Interviewer: The target is the protein component of ribonuclease P from Pseudomonadota: MGSGSHATKITRSETFGGLLKTRPVAKTDRLMLHALFEDTPPQFGILIPKRLAKRAVDRNTLKRLIRHACQDALGNYQGKFLVRLSKPVCAVGHSDRAAWWTELQQLFNDLSRRVPSQH

The starting design is a 93-residue minibinder: MSEEEKKELYDKAADEFAKEIIEKEPVNPRLARIAAAVEKMINRRDLDMDDEEVIKYLEKRGISREEAEEIVILFLEIEVKIDEKYGKQLEDE

Here is the predicted structure of the unmutated complex.
Amino acid sequence: MGSGSHATKITRSETFGGLLKTRPVAKTDRLMLHALFEDTPPQFGILIPKRLAKRAVDRNTLKRLIRHACQDALGNYQGKFLVRLSKPVCAVGHSDRAAWWTELQQLFNDLSRRVPSQH
Amino acid sequence: MSEEEKKELYDKAADEFAKEIIEKEPVNPRLARIAAAVEKMINRRDLDMDDEEVIKYLEKRGISREEAEEIVILFLEIEVKIDEKYGKQLEDE
Repeated sequence: MGSGSHATKITRSETFGGLLKTRPVAKTDRLMLHALFEDTPPQFGILIPKRLAKRAVDRNTLKRLIRHACQDALGNYQGKFLVRLSKPVCAVGHSDRAAWWTELQQLFNDLSRRVPSQH
Repeated sequence: MSEEEKKELYDKAADEFAKEIIEKEPVNPRLARIAAAVEKMINRRDLDMDDEEVIKYLEKRGISREEAEEIVILFLEIEVKIDEKYGKQLEDE
């Protein structure tokens, strides 16, 4: 039973533009979540501007963490979502992963508090 | 690609996508041109300004917070378009 929808990744810049024009539905110290609530299976995008995370290895580490968090949290929602980095990051080492995971949990807890899922 | 060539590509791309946005969207062209100028400044100076820092920078130059917030959205849209079209060329792999 694939009872929950698996959130799939958005790759087109035109879709990102529409999401960016929405007011964030949730945010943390370093992350923002945009959403367009629609009657479609959950799709998500990840935006990590190069100006805020200069090294490709750090961007890729953050993308992996964010992807897992989106897949974990968005299954009970419908529509399009965008998680973006909003503060500069120097490095994302092994020791930073737990803190980022905690911040991602805070982001999606903020979402659930403001916009209850359909269950 | 040299660092100067990358900066020149960013300059040209910022203008390219600001023009595209102005042509395709119901936006104030002045705000889109300011967003392109912000992209150029950030790239040329290698700045890492976040949204609020950009807003405050613009407010000090006499731009209302409402317009500054709109400029930030346009600036981010330009960044996404640059990454989609030129991201591979700009990466140091």

Where do they meet?

Designer: Binder helix 4 lies against target Ser13, Phe16, Gly17, Leu20 and Leu47, while the loop before binder helix 3 reaches target Arg51, Lys54 and Pro88. The site is rich in positive charge. All structures and binding effects here are computed, not measured. Each step edits the parent sequence, the best binder so far, which changes only when a variant outranks it.

Interviewer: Binder Asp48 rests on target Pro88. Does Asp48Met gain or lose affinity?

Designer: Neither; predicted affinity is conserved. Methionine also reaches target Leu52 and Lys54, but the wider contact brings no clear benefit here.

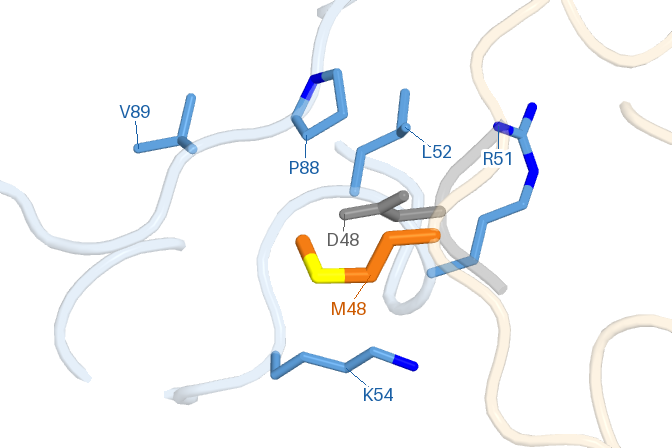
Asp48Met, with the old side chain gray, the new one orange, and target residues including Leu52, Lys54 and Pro88 blue. In every panel, a dashed line is a polar contact in that particular model; some don't hold up in repeat predictions, and the text doesn't count them.

Interviewer: Glu79Pro replaces a salt bridge partner of target Arg51. Does it undermine the parent sequence?

Designer: Yes, severely, in the prediction. No reliable bound arrangement emerges, probably because proline lacks a backbone hydrogen-bond donor and disrupts helix 4.

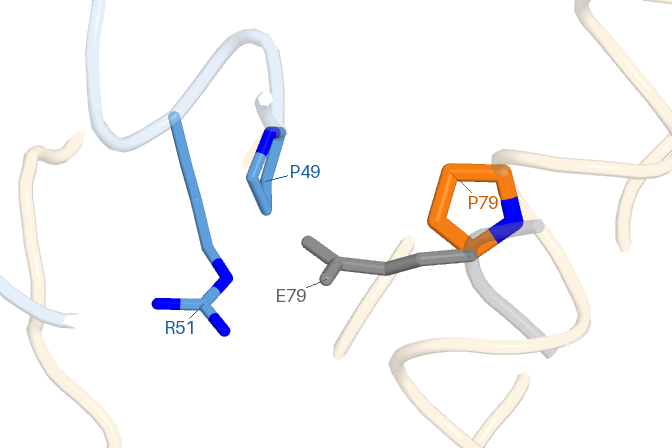
Glu79Pro beside target Pro49 and Arg51.

Interviewer: Binder Phe75 leans on target Arg51, while binder Gln89 has no lasting contact. Does Phe75Met/Gln89Glu hurt or help?

Designer: Neither, as modelled. Met75 only grazes Arg51 and Glu89 finds no steady partner, so the aromatic ring seems dispensable.

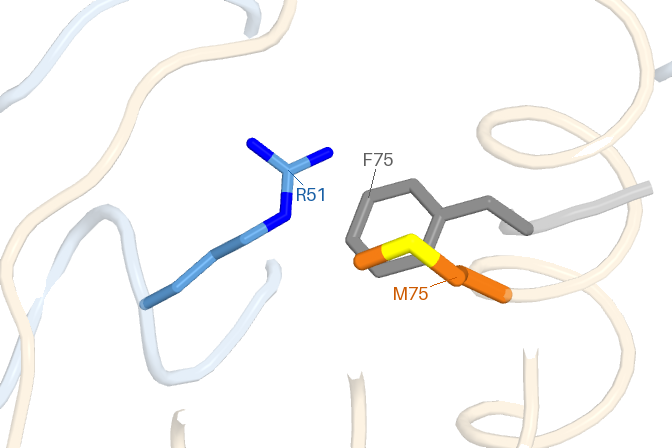
Phe75Met beside target Arg51.

Interviewer: Glu79His/Asp83Pro replaces acids paired with target Arg51 and Lys50, respectively. What's the effect on binding?

Designer: Strongly negative, by prediction. Both salt bridges go, His79 touches target Pro49, and Pro83 makes no stable contact. Another proline in helix 4 is a likely cause, though histidine may contribute.

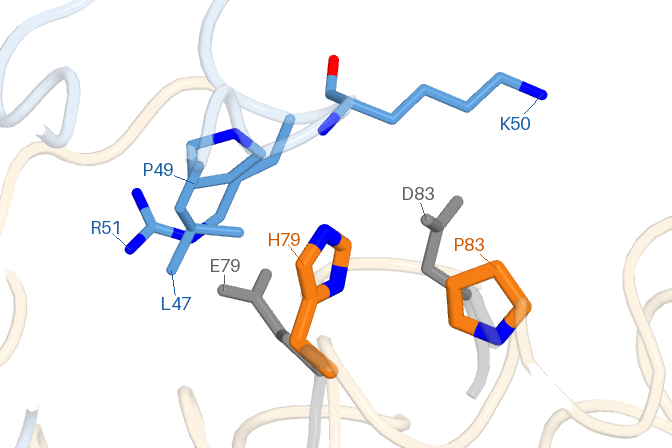
Glu79His/Asp83Pro near target Pro49, Lys50 and Arg51.

Interviewer: Lys81Tyr/Gly87Trp changes residues that brush target Ser13 and Lys50. Is the effect positive, negative or null?

Designer: The computed effect is negative, and large. Trp87 reaches target Lys63, Tyr81 holds nothing steadily, and salt bridges to target Lys21 and Lys87 disappear. The added bulk may shift how the binder sits.

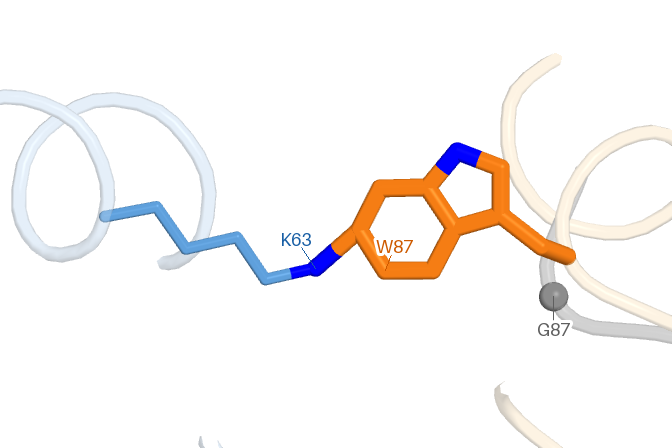
Gly87Trp near target Lys63, with the old binder overlaid on the new pose.

Interviewer: Binder Glu84 hydrogen-bonds to target Ser13. What's the verdict on Glu84Phe?

Designer: Favorable: much stronger predicted binding. The ring lies against target Thr11, Arg12, Ser13 and Phe16, and burying that surface probably outweighs the lost hydrogen bonds. This becomes the parent sequence.

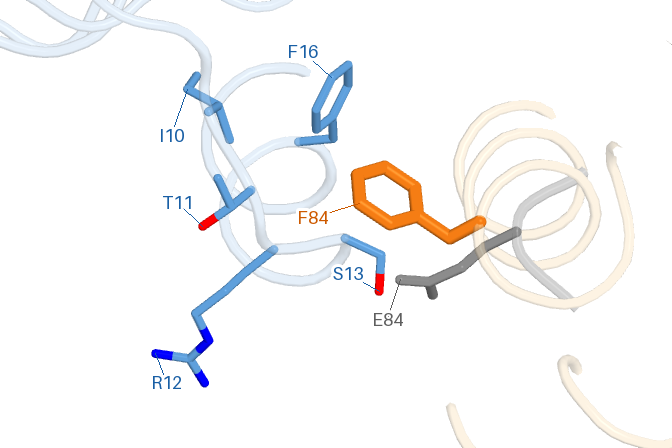
Glu84Phe among target Thr11, Arg12, Ser13 and Phe16.

Interviewer: Leu76Phe/Phe84Met changes that ring and a leucine touching target Leu20. Does it gain or lose affinity?

Designer: It is predicted to lose a great deal. The binder cannot be placed with confidence, so contacts offer no explanation. Crowding at 76 and loss of the ring at 84 are both plausible.

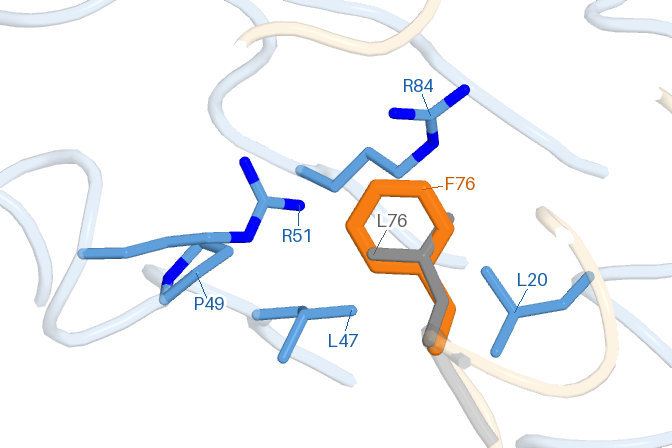
Leu76Phe near target Leu20, Leu47 and Arg84.

Interviewer: Binder Glu77 touches target Gly17 and pairs with target Lys21. Does Glu77Arg/Phe84Tyr, which also alters the ring beside target Phe16, undermine the parent sequence?

Designer: Yes, modelled binding weakens. Tyr84 keeps the ring's contacts and hydrogen-bonds to the backbone of target Ile10, while Arg77 brings positive charge near Lys21. Repulsion or the cost of burying a hydroxyl could be responsible; this step cannot separate them.

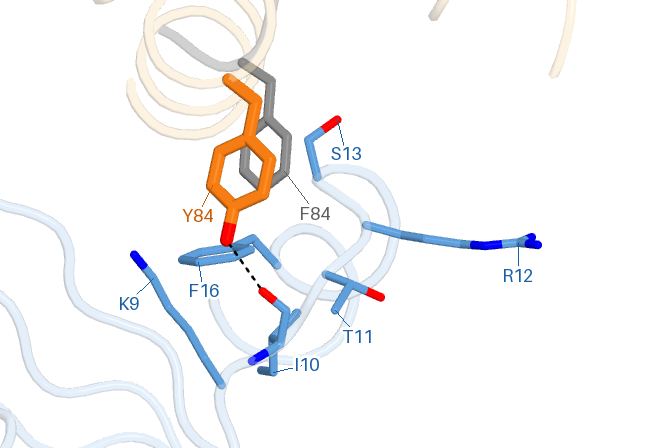
Phe84Tyr near target Ile10, Ser13 and Phe16.

Interviewer: Glu77Met/Glu91Gly replaces that same partner of Lys21 and a glutamate skimming target Lys50, Ala56 and Arg59. Does it hurt or help?

Designer: It helps predicted binding, and both edits carry forward. Met77 stays on target Gly17, and the Gly91 backbone hydrogen-bonds to target Asn60. Nonpolar cover over Gly17 or a more flexible binder tail might explain the gain.

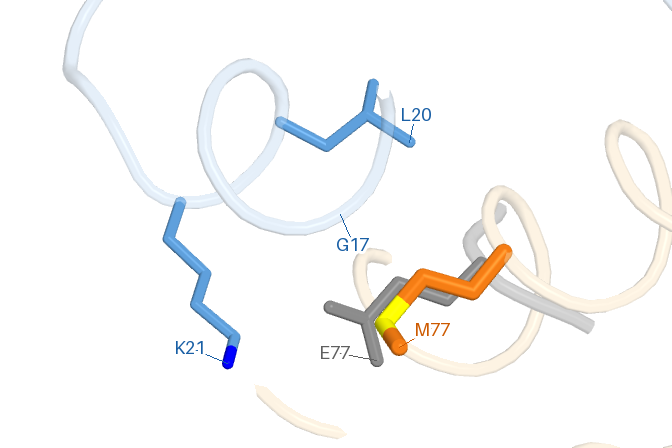
Glu77Met beside target Gly17, Leu20 and Lys21.

Interviewer: Binder Asp48 touches target Pro88, and binder Asp51 now bridges target Arg51 and Arg84. What's the effect of Asp48Trp/Asp51Met?

Designer: Negative, as computed. Both new side chains meet target Leu52, and Trp48 also meets Arg51. That packing apparently cannot repay the lost salt bridges and loop backbone hydrogen bonds.

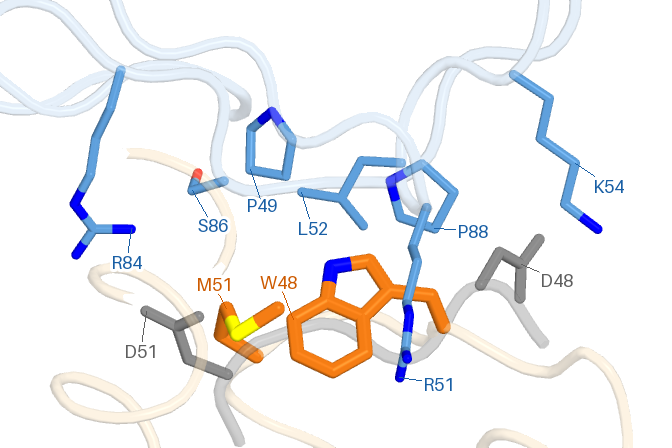
Asp48Trp/Asp51Met near target Arg51, Leu52, Arg84 and Pro88.

Interviewer: Binder Asp83 pairs with target Lys50. Is Asp83Gln positive, negative or null for affinity?

Designer: Null, in the prediction. Glutamine hydrogen-bonds to the backbone of target Ile46, perhaps an even trade for the salt bridge.

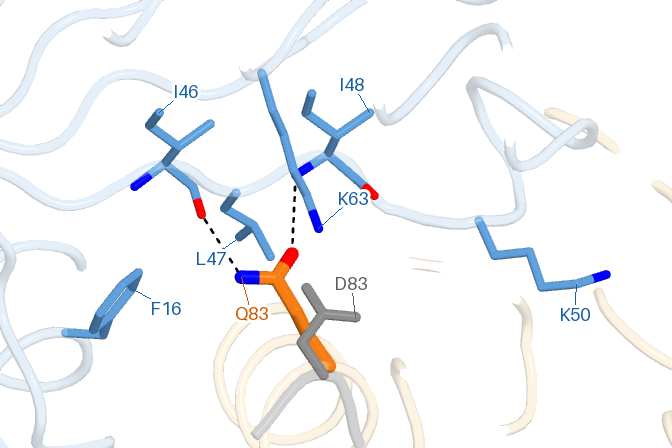
Asp83Gln near target Ile46 and Lys50.

Interviewer: Phe84Val/Leu90Glu changes the ring on target Phe16 and a leucine contacting target Lys50 and Arg59. What's the verdict?

Designer: Unfavorable: much weaker predicted binding. Glu90 forms salt bridges with Lys50 and Arg59, but Val84 hardly reaches target Thr11 and Ser13 and leaves Phe16. Valine is probably too small, though its effect is not isolated.

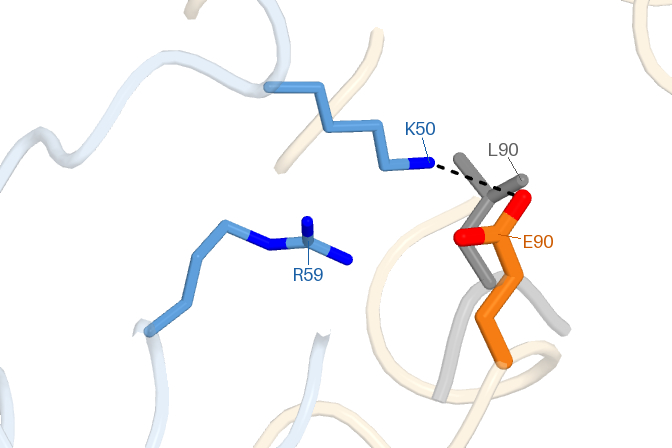
Leu90Glu beside target Lys50 and Arg59.

Interviewer: Binder Met49 bonds through its backbone to target Arg51, and binder Asp51 bridges target Arg51 and Arg84. Does Met49Arg/Asp51Leu gain or lose affinity?

Designer: It loses predicted affinity. Arg49 makes only glancing contacts, while Leu51 touches target Leu52 and forms a backbone hydrogen bond with target Ser86. Both variants lacking Asp51 fall behind, which suggests its charge matters.

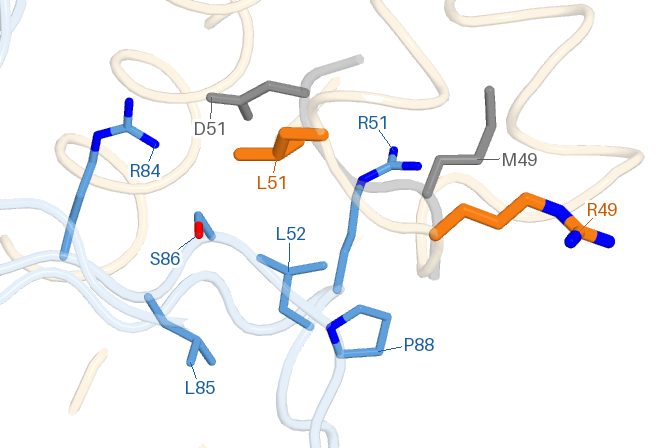
Met49Arg/Asp51Leu near target Arg51, Leu52, Arg84 and Ser86.

Interviewer: Binder Leu90 lies against target Lys50, with its backbone bonded to target Arg59. Does Leu90Gln undermine the parent sequence?

Designer: No, it keeps pace in the model. The backbone bond survives and the packing goes, so leucine's side chain seems to add little.

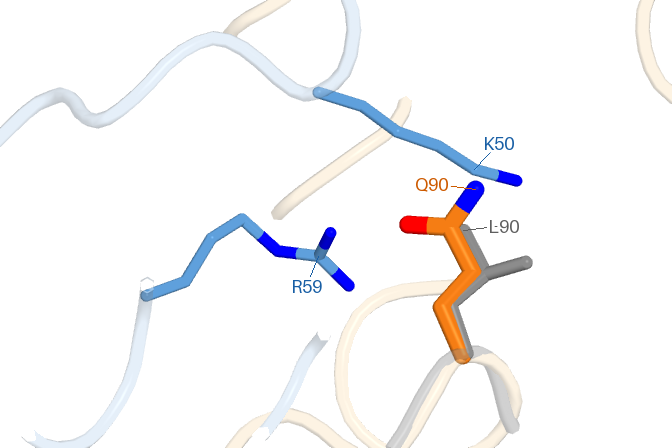
Leu90Gln beside target Lys50 and Arg59.

Interviewer: Phe75Arg replaces the ring resting on target Arg51. Does it hurt or help?

Designer: It hurts predicted binding. Arg75 still lies against Arg51, and the two positive charges probably repel.

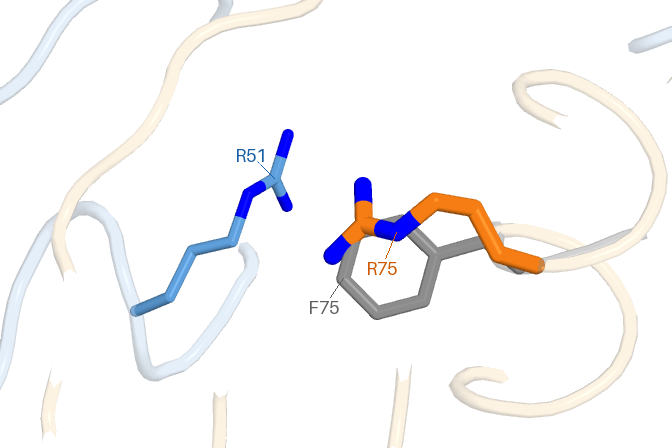
Phe75Arg beside target Arg51.

Interviewer: Asp48Met/Phe75Met revisits the contacts with target Pro88 and Arg51. What's the effect?

Designer: Positive, by prediction, and both edits join the parent sequence. Met48 spans target Leu52, Lys54 and Pro88, while Met75 just brushes Arg51. The broader packing may help, but each edit made these contacts in an earlier neutral step, so the gain may depend on their pairing or on the changed parent sequence.

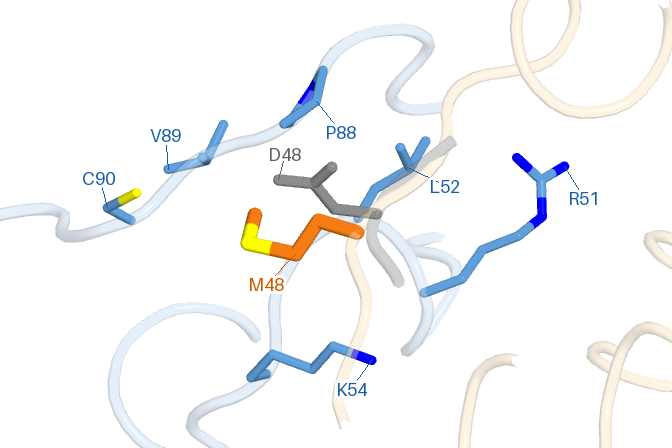
Asp48Met among target Leu52, Lys54 and Pro88.

Interviewer: Binder Val54 grazes target Arg51, and binder Glu79 now contacts target Pro49 and the Lys50 backbone. Is Val54Leu/Glu79Asp positive, negative or null?

Designer: Null, as computed. Leu54 settles against Arg51 and Asp79 forms a salt bridge with it, apparently exchanging contacts of similar worth.

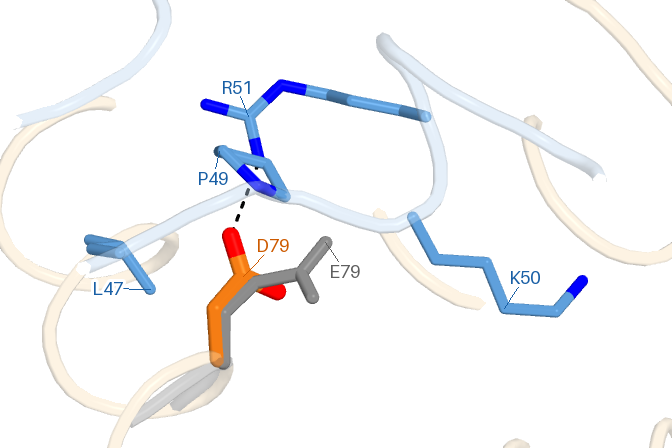
Glu79Asp near target Pro49, Lys50 and Arg51.

Interviewer: Binder Val80 touches target Ser13, Phe16 and Leu47, and binder Phe84 covers target Thr11 through Ser13 and Phe16. What's the verdict on Val80Ala/Phe84Ile?

Designer: Indifferent: no real change in predicted binding. Both smaller residues still reach Phe16, and Ile84 keeps Ser13. Covering Phe16 may matter more than having an aromatic ring.

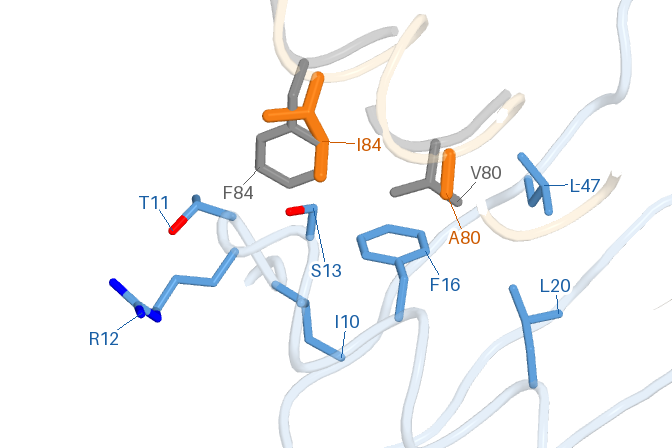
Val80Ala/Phe84Ile near target Ser13, Phe16 and Leu47.

Interviewer: Met77Lys/Asp83Gln changes the residue over target Gly17 and the partner of target Lys50. Does it gain or lose affinity?

Designer: Neither; modelled affinity holds. Lys77 stays on Gly17, close to target Lys21, and Gln83 again bonds to the backbone of target Ile46. Positive charge at 77 thus seems tolerable, which cautions against blaming repulsion alone for Glu77Arg/Phe84Tyr.

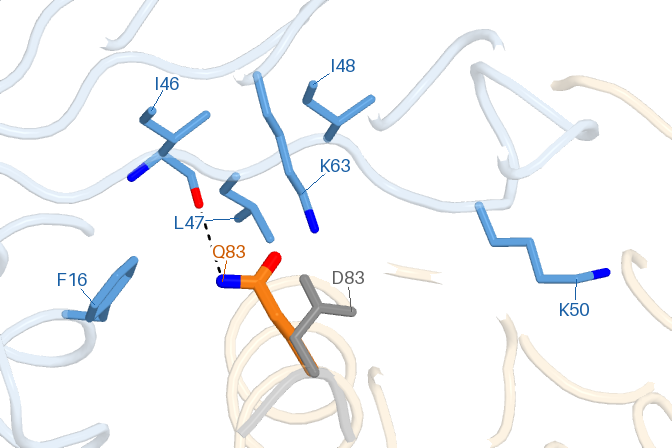
Asp83Gln beside target Ile46 and Lys50.

Interviewer: Which design ranks best overall?

Designer: The one carrying Asp48Met/Phe75Met/Glu77Met/Glu84Phe/Glu91Gly, with a confidently modelled interface and far better predicted binding than the start: MSEEEKKELYDKAADEFAKEIIEKEPVNPRLARIAAAVEKMINRRDLMMDDEEVIKYLEKRGISREEAEEIVILMLMIEVKIDFKYGKQLGDE

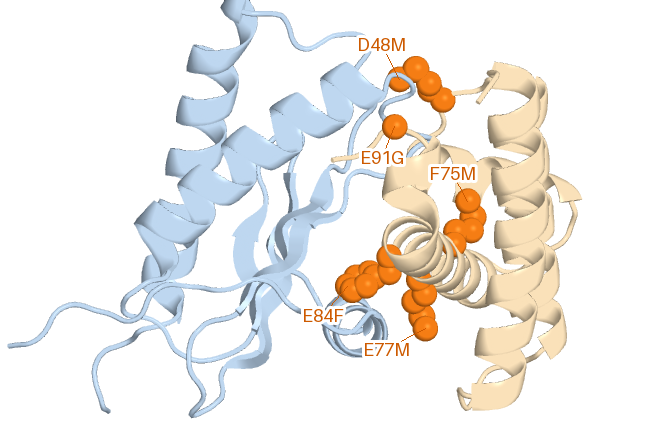
The final complex, with the target pale blue, the binder pale orange, and side chains that differ from the start as orange spheres.

Interviewer: What does this target want from a binder?

Designer: The predictions favor a sizeable nonpolar side chain at binder position 84, against target Ser13 and Phe16. Phenylalanine gives the clearest gain, and isoleucine holds up alongside Ala80. Binder Leu76 and Val80 extend that patch over target Leu20 and Leu47.

Around it, they favor keeping binder Asp51 between target Arg51 and Arg84, an acid at 79, and aspartate or glutamine at 83. Binder Met77 with Gly91, and Met48 with Met75, are supported as pairs, while position 90 accepts glutamine as well as leucine.

They disfavor proline within helix 4 and arginine at 75, facing target Arg51. On the less certain evidence of paired edits, they also disfavor valine at 84, nonpolar replacements for Asp51, and aromatic bulk at 76, 81 or 87.